Researcher: The site on this target, muconolactone delta-isomerase from Kribbella sp. VKM Ac-2566, mixes exposed hydrocarbon with charged side chains and backbone polar groups. How does a small binder cover the greasy parts without leaving the polar ones short of partners?

The target sequence is: MKFLAVVSPRAGVGLAELAPLRRAEADYVWSHYVTGVVREFYHRTDKLGAVLILEIDDAQTGHRVLDGLPMLQAGLLTYELLSLAPFTLIADLFGDDAEAEA

The starting design, a 78-residue helical minibinder, is: GPRSPRENYREEQRLEDRLYSLLAQLRDADGDKELAARLHAEVLSTIAQLRALGPRFWNPIMGDIAEEEADEFFEANQ

Folding the sequences together gives this model.
């Protein structure tokens, strides 16, 4: 299943507090990318934060993965974890004989 | 000649490491106004060099955030 993780610094946390942990954070994310648990990783361009796409079996696994992030372990971040389903409306574009004005 | 994408990536990494080191030193300047002014100028110069690489190599929001933090740390040492 796909999950969206939106990761943000807690109030008052800035670059100077995050910077010492950035290597450990990157190593953690990369190790989970190698195993296929993290599928994509991004920084936001609208504010300080990150977005992860997870491929996991359930939300409980997602919480365990996110809670293991070094910057979360240090109490510097918070996150939102959103369960995703396929965008099934796209299937309306395909089929042998789409129901139409015909 | 023009810098390759690999060279730009390596330059981004060097400049970002320098930026974070300078920000930490500025935060920790302990009321030393002369040191804080020098570090603040070095932070702003480093941000300018990172911006010059372009948004492909360095997230544009990081410059705005780093400038705000540097200004806050500088004022705290006045």
């Amino acid at each position: 299943m796909k999950f969206l993780a939106v990761v943000s610094p807690r109030a008052g946390v800035g670059l100077a507090e995050l910077a010492p942990l950035r290597r450990a954070e990157a190593d953690y994310v990369w190790s989970h990318y190698v195993t296929g648990v993290v599928r994509e990783f991004y920084h936001r361009t609208d504010k300080l934060g990150a977005v992860l796409i997870l491929e996991i079996d359930d939300a409980q696994t997602g919480h365990r993965v996110l809670d293991g992030l070094p910057m979360l372990q240090a109490g510097l971040l918070t996150y939102e974890l959103l369960s995703l389903a396929p965008f099934t409306l796209i299937a309306d574009l395909f089929g042998d004989d789409a129901e139409a004005e015909a | 000649g023009p810098r390759s994408p690999r060279e730009n990536y390596r330059e981004e990494q060097r400049l970002e490491d320098r930026l974070y080191s300078l920000l930490a030193q500025l935060r920790d300047a302990d009321g030393d106004k002369e040191l804080a002014a020098r570090l603040h100028a070095e932070v702003l110069s480093t941000i300018a060099q990172l911006r010059a690489l372009g948004p492909r190599f360095w997230n544009p929001i990081m410059g705005d955030i780093a400038e705000e933090e540097a200004d806050e740390f500088f004022e705290a040492n006045q």

Modeller: Every structure and outcome here is computed, with binding predicted from modelled interfaces rather than measured.

The site comprises a helical stretch, running from the target's Leu15 to Arg22, and a loop running from Arg44 to Leu48. On the binder's first helix, Asp17 forms a salt bridge with Arg22, while Tyr20, Leu23 and Arg27 lie against the helical stretch. The binder's Asn59 hydrogen bonds to the backbone of Arg44, and its third helix spans both parts of the site through Ile61, Met62, Ile65, Glu69 and Phe73.

Researcher: Start with G1N in the binder. Would you estimate that it improves, impairs or maintains binding?

Modeller: It likely maintains it. The binder's first residue sits in a loop and has no lasting contact with the target, either as glycine or as asparagine. The new amide has no partner there, and the starting design remains the incumbent.

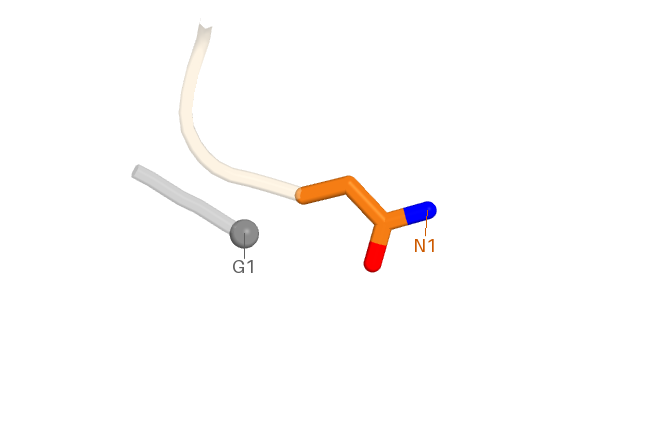
G1N in close-up, with no target residue near enough to draw; close-ups show the old side chain in gray, the new one in orange and target residues in blue. These views use one predicted model apiece and draw its polar contacts as dashes; a bond that most other predictions lack is treated as absent in the text.

Researcher: Assuming the I65Q variant were built, would it beat the incumbent?

Modeller: By the prediction, most likely yes. Ile65, on the third helix, rests against the target's Leu15 and Leu48, and glutamine keeps both partners, although the binder's Met62 loses touch with Leu48. Glutamine may suit a partly exposed spot, laying its methylenes against the leucines while its amide stays in water. That is an inference, since no new hydrogen bond to the target appears. I65Q is carried forward.

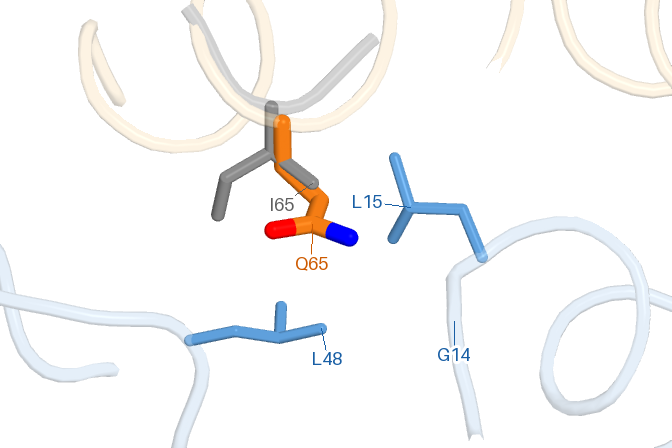
I65Q beside the target's Gly14, Leu15 and Leu48.

Researcher: On that background, say whether G1N raises binding.

Modeller: It doesn't; predicted binding is flat. Residue 1 again finds no partner on the target. The binder's Met62 regains Leu48 in this model, but a contact that returns after such a remote swap may just reflect variation between models. The incumbent stays.

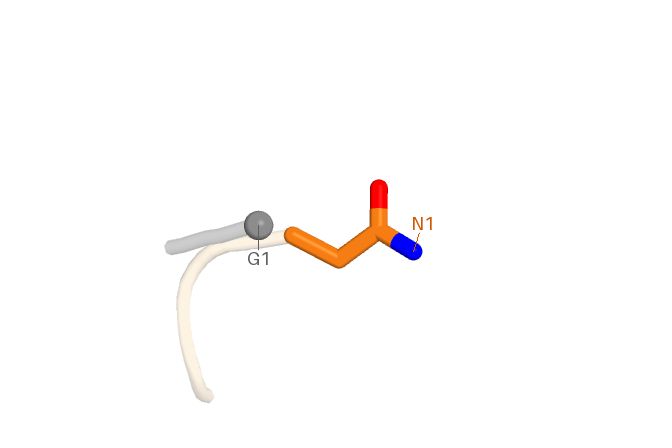
G1N, with no target residue close enough to be shown.

Researcher: Does I61Y impair binding?

Modeller: Yes, binding is predicted to suffer. Ile61, on the third helix, lies against the target loop at Thr45, Asp46 and Lys47. Tyrosine keeps these and also reaches Leu48. Elsewhere, the binder's Arg27 gains a salt bridge with the target's Glu17 and Met62 touches Leu48, but Asn59 comes away from Thr45. The ring may disturb how the binder sits on the loop, which would make the added contacts a poor bargain. The swap is dropped.

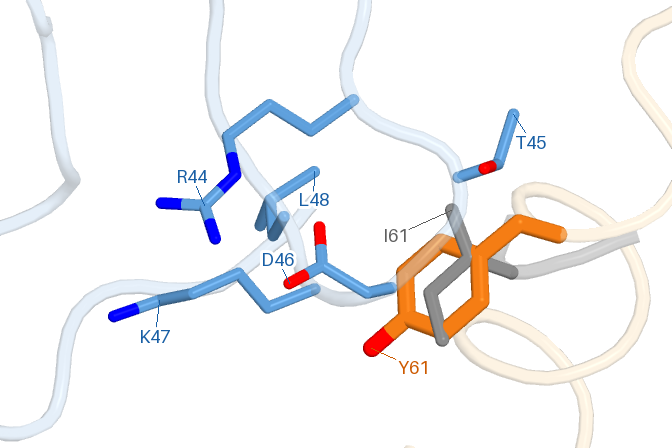
I61Y with the target loop from Arg44 to Leu48.

Researcher: What is your estimate for A66V: better, worse or unchanged binding?

Modeller: Likely unchanged. Ala66, on the third helix, only grazes the target's Leu15, whereas valine makes proper contact. The binder's Leu23 also picks up the target's Ala16, and Met62 picks up His43 and Leu48, while Asn59 loses Thr45. There seems to be room for a small branched side chain, but no net reward, so the incumbent keeps its alanine.

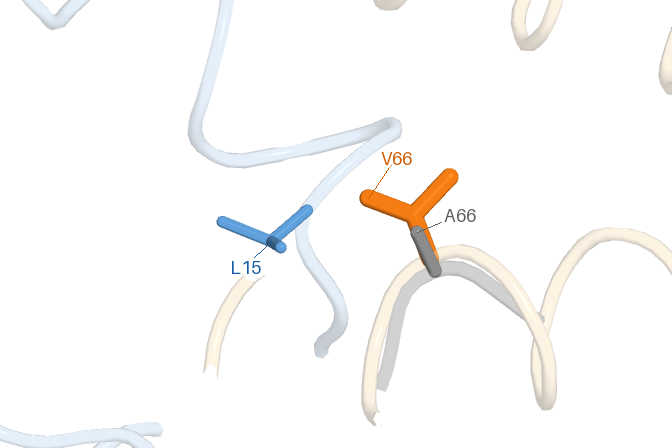
A66V next to the target's Leu15.

Researcher: Would a variant with S45D+I61A outdo the incumbent?

Modeller: Probably not; they are expected to be even. The binder's residue 45 is on the second helix and makes no steady contact with the target as serine or aspartate. Alanine at 61 gives up the target's Asp46 but still meets Thr45 and Lys47. Neither swap is kept from this trial.

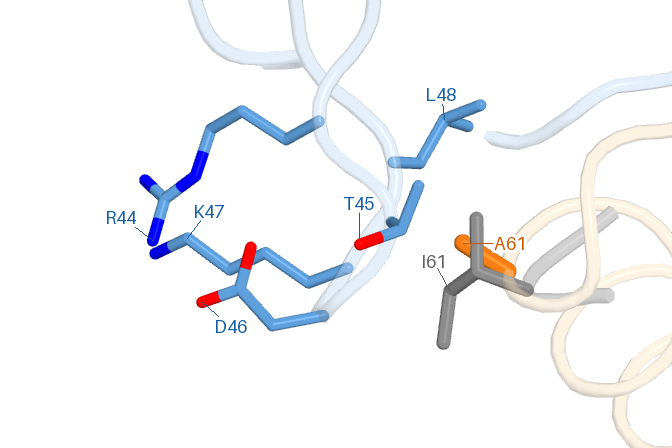
The I61A swap of this pair, with target residues Arg44 to Leu48.

Researcher: Take I61A alone, then. Does it raise binding?

Modeller: It doesn't; the prediction is level again. The target's Thr45 and Lys47 stay in contact and Asp46 drops out, so the previous result needs no compensation from S45D to explain it. A methyl group appears to be enough against this polar loop, with the rest of the isoleucine adding little. The incumbent retains Ile61.

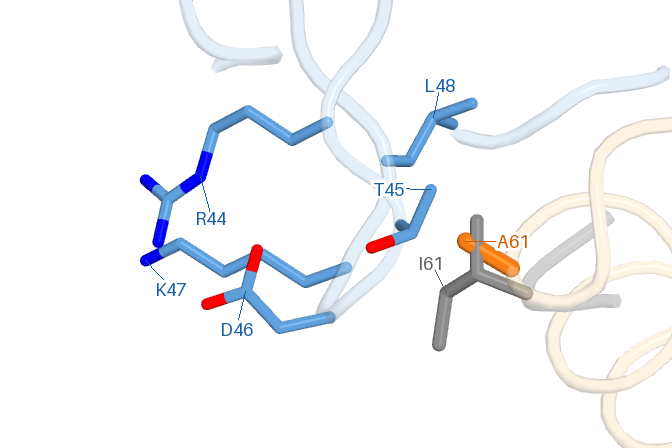
I61A facing the target's Arg44, Thr45, Asp46, Lys47 and Leu48.

Researcher: Is binding impaired by I61L?

Modeller: Yes, the modelled binding is weaker. Leucine holds on to the target's Thr45 but loses Asp46 and Lys47. It has the same atoms as isoleucine and branches one carbon farther out, so shape probably matters more here than greasiness. Leucine and tyrosine both carry bulk at that more distant point, which alanine avoids altogether. The swap is set aside.

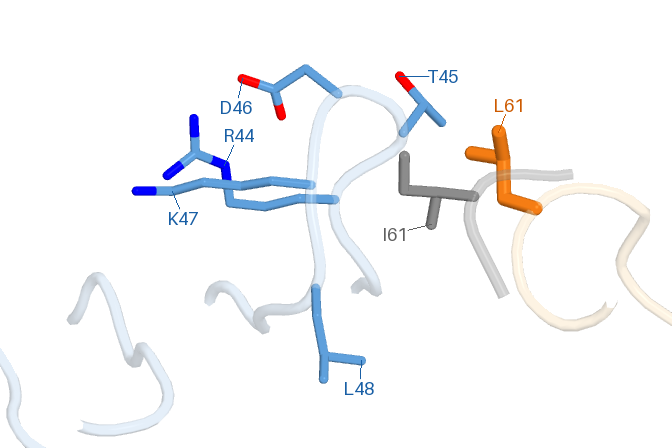
I61L alongside the target's Arg44 to Leu48.

Researcher: Estimate what E69L does to binding.

Modeller: It likely impairs it severely. Glu69, on the third helix, nestles against the target's Gly14 and Leu15 and hydrogen bonds to the backbone of Leu15 and Ala16. With leucine, the binder has no reliable modelled placement at all.

Backbone NH groups at the start of a helix lack their usual partners, and a carboxylate can cap them. Leucine removes the like charge near the target's Glu17, but it cannot accept hydrogen bonds, and I infer that the cap matters far more. Glu69 stays.

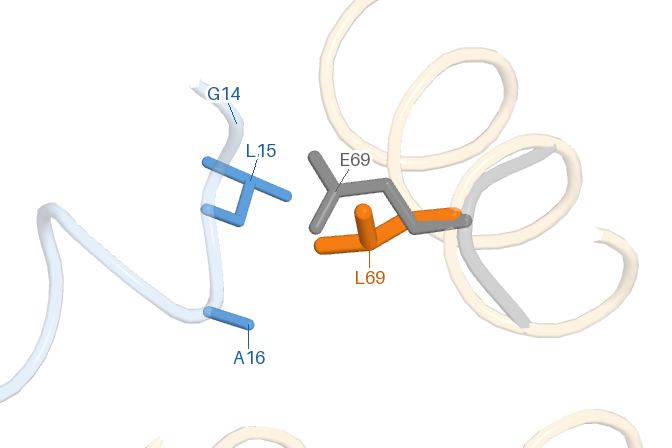
E69L, with the variant laid onto the earlier design's pose, near the target's Gly14, Leu15 and Ala16.

Researcher: If E69P were built, would it beat the incumbent?

Modeller: Probably not; it is predicted to fall short. The binder takes up a different pose, in which Pro69 has no stable contact with the target. Proline's side chain cannot replace the glutamate's hydrogen bonds, and it also tends to distort a helix, so either effect could contribute. It is not kept.

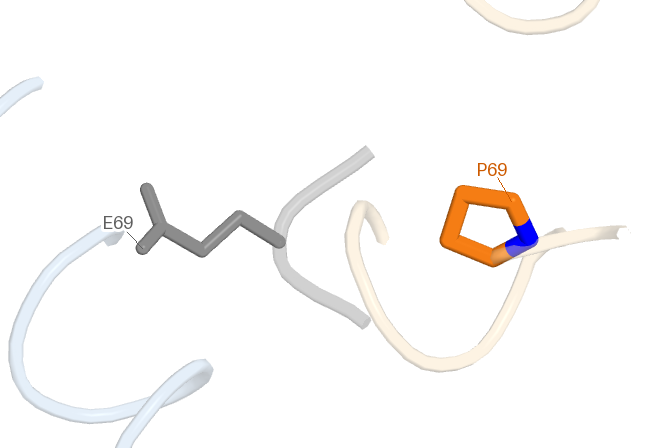
E69P, with the old binder laid onto the new pose and no target residue near enough to draw.

Researcher: Say whether A66W raises binding.

Modeller: It doesn't; it lowers predicted binding sharply. Where alanine just brushes the target's Leu15, tryptophan leaves the model without a convincing complex. Since valine is tolerated, the likely explanation is a gap that takes a small side chain but cannot hold an indole ring. Ala66 remains.

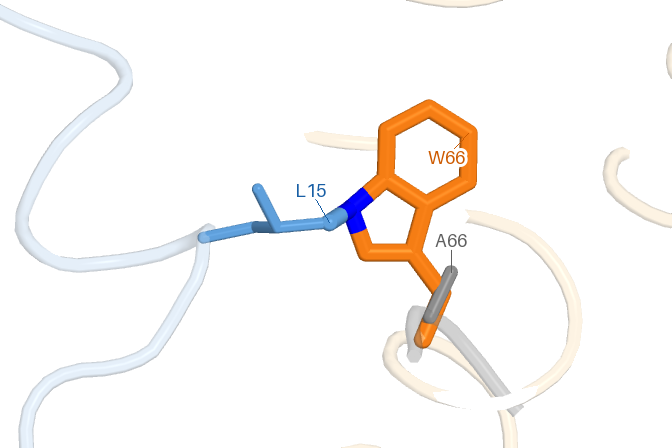
A66W and the target's Leu15.

Researcher: Does Y20R+L23E impair binding?

Modeller: Yes, heavily, according to the prediction. Both positions are on the binder's first helix. In the incumbent, Tyr20 covers the target's Leu15, Ala19 and Arg22, and Leu23 lightly touches Leu15. The variant has no trustworthy pose. It puts charges beside a nonpolar patch, and Arg20 could also repel the target's Arg22. Those are plausible causes, but the trial cannot divide the blame between the swaps. Both are discarded.

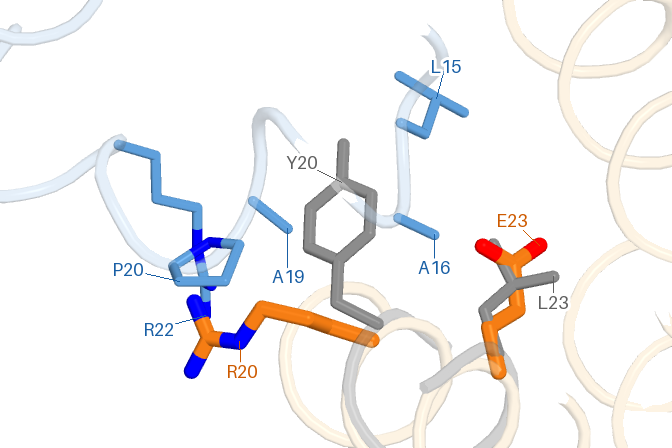
Y20R+L23E, with the variant laid onto the earlier design's pose, beside the target's Leu15, Ala16, Ala19, Pro20 and Arg22.

Researcher: Would you expect A24V to improve, impair or maintain binding?

Modeller: It likely improves it. Ala24, on the first helix, has no consistent contact with the target, while valine reaches the target's Ala16. The binder's neighbouring Leu23 also settles more fully against Leu15. The extra methyl groups seem to close a small nonpolar gap. A24V joins I65Q in the incumbent.

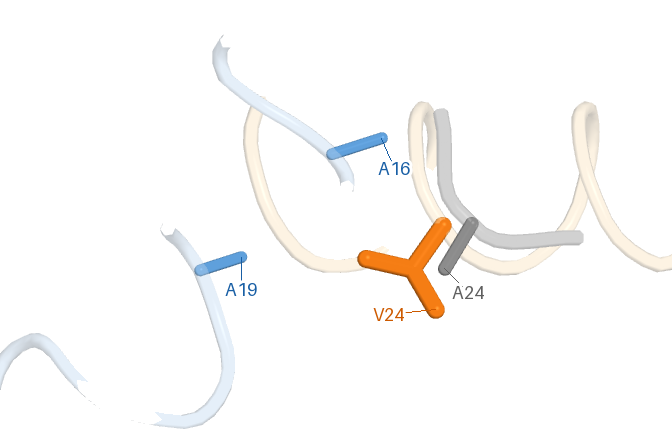
A24V near the target's Ala16 and Ala19.

Researcher: Assuming I61V+E69R were built, would it do better than the incumbent?

Modeller: Probably not; it is expected to fall far short. Neither residue's contacts can be read, because the complex cannot be modelled with confidence. Arginine might look attractive near the target's Glu17, but it donates hydrogen bonds where the backbone of Leu15 and Ala16 seems to need an acceptor. The other swaps at 69 make E69R the main suspect, though valine at 61, against the target loop, is never tested alone. Neither is adopted.

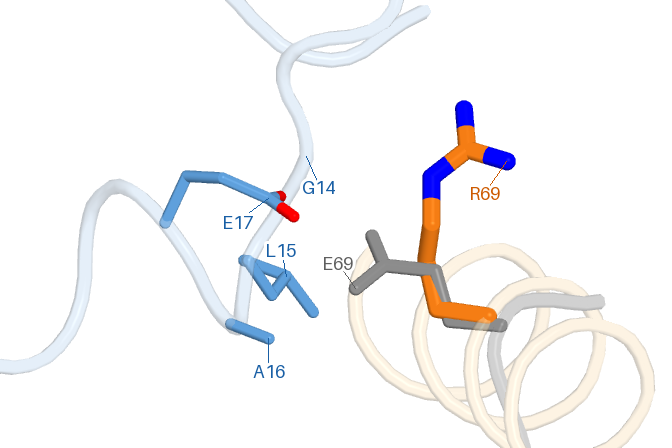
The E69R swap of this pair, with the target's Gly14, Leu15, Ala16 and Glu17.

Researcher: Does Q65M raise binding?

Modeller: It doesn't; the computed binding drops. Gln65 touches both Leu15 and Leu48 of the target, and methionine retains only Leu48. Glutamine now ranks above two hydrophobic residues here, so having leucines as neighbours does not by itself call for a greasier side chain. The lost Leu15 contact may hurt methionine, but it cannot explain isoleucine, which has that contact. Gln65 is retained.

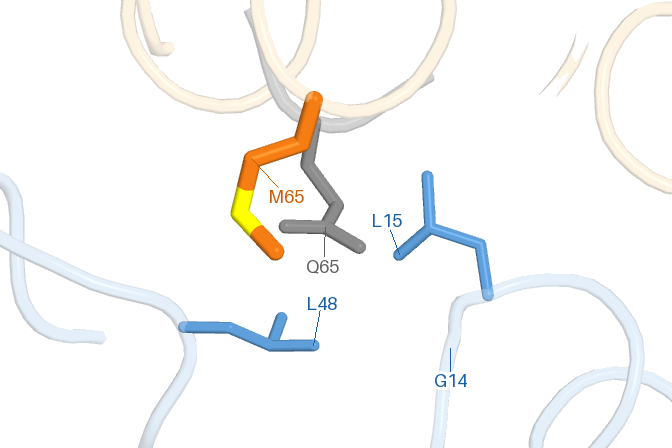
Q65M with the target's Gly14, Leu15 and Leu48.

Researcher: Does A36S impair binding?

Modeller: No; predicted binding is left intact. Position 36 is on the binder's second helix, and neither alanine nor serine engages the target. The added hydroxyl offers the interface nothing, and the incumbent stands.

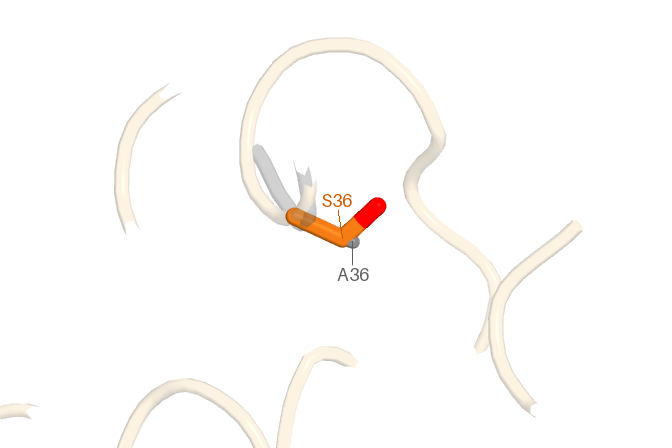
A36S, with no target residue within drawing range.

Researcher: Estimate the effect of I61A+F73L on binding.

Modeller: It likely improves it. As before, Ala61 keeps the target's Thr45 and Lys47 and releases Asp46. Farther along the third helix, Phe73 leans on the target's Ala16, whereas Leu73 makes no steady contact. These losses do not explain the gain. I61A alone is neutral on an earlier background, but F73L is never tried by itself, so the credit belongs to the pair. Both are carried forward.

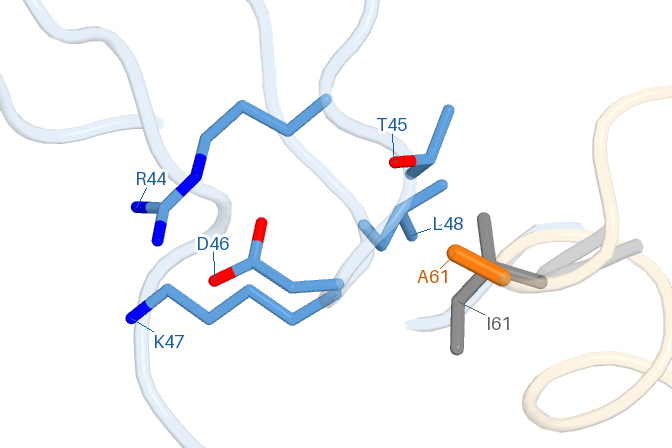
The I61A swap of this pair, beside the target's Arg44 to Leu48.

Researcher: Would V24L, if built, beat the incumbent?

Modeller: Probably not; the prediction puts it far behind. Valine touches the target's Ala16, and leucine extends to Ala19 and Pro20 as well. Despite that wider reach, the longer side chain may crowd the target helix and spoil the fit nearby. Alanine appears too short here and leucine too long, so Val24 stays.

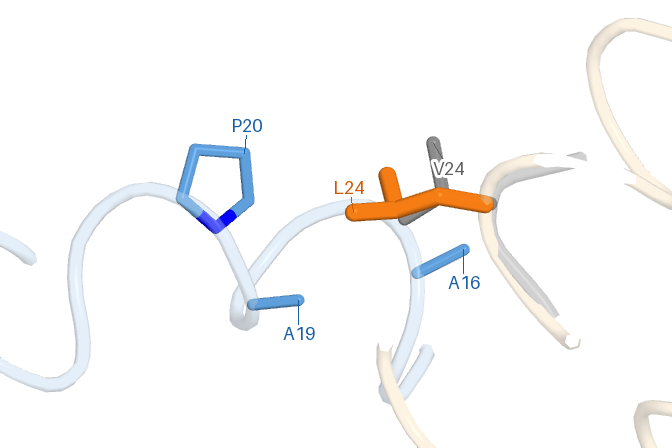
V24L with the target's Ala16, Ala19 and Pro20.

Researcher: Which design comes out best overall?

Modeller: The one carrying A24V+I61A+I65Q+F73L. It is predicted to bind far better than the starting design, and its interface is modelled with confidence.

Its sequence is: GPRSPRENYREEQRLEDRLYSLLVQLRDADGDKELAARLHAEVLSTIAQLRALGPRFWNPAMGDQAEEEADELFEANQ

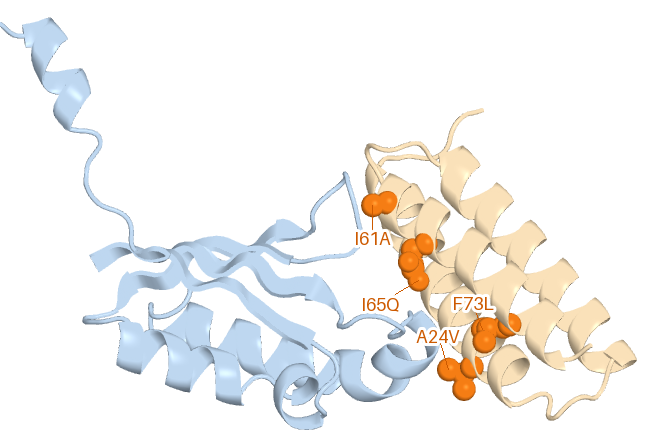
The whole final complex, with the target in pale blue, the binder in pale orange and the side chains that differ from the start as orange spheres.

Researcher: So what does this target want from a binder?

Modeller: The predictions favor surrounding the target's Leu15 and Ala16 with closely fitting side chains while satisfying their backbone. The binder's Glu69 supplies the hydrogen bond acceptor, despite the nearby negative charge. Tyr20, Leu23 and Met62 provide nonpolar cover for Leu15, while Val24 and Arg27 meet Ala16. Polar Gln65 is preferred between Leu15 and Leu48.

At the edges, the binder's Glu16 and Asp17 form salt bridges with the target's Arg22, and Asn59 bonds to the backbone of Arg44, although no trial tests these. Alanine suffices at 61 against the loop, and Phe73 can give way to leucine alongside it.

The predictions argue against replacing Glu69, charging positions 20 and 23 together, or putting leucine or tyrosine at 61, methionine at 65, tryptophan at 66 or leucine at 24. They favor a side chain sized to its space over one that simply touches more of the target.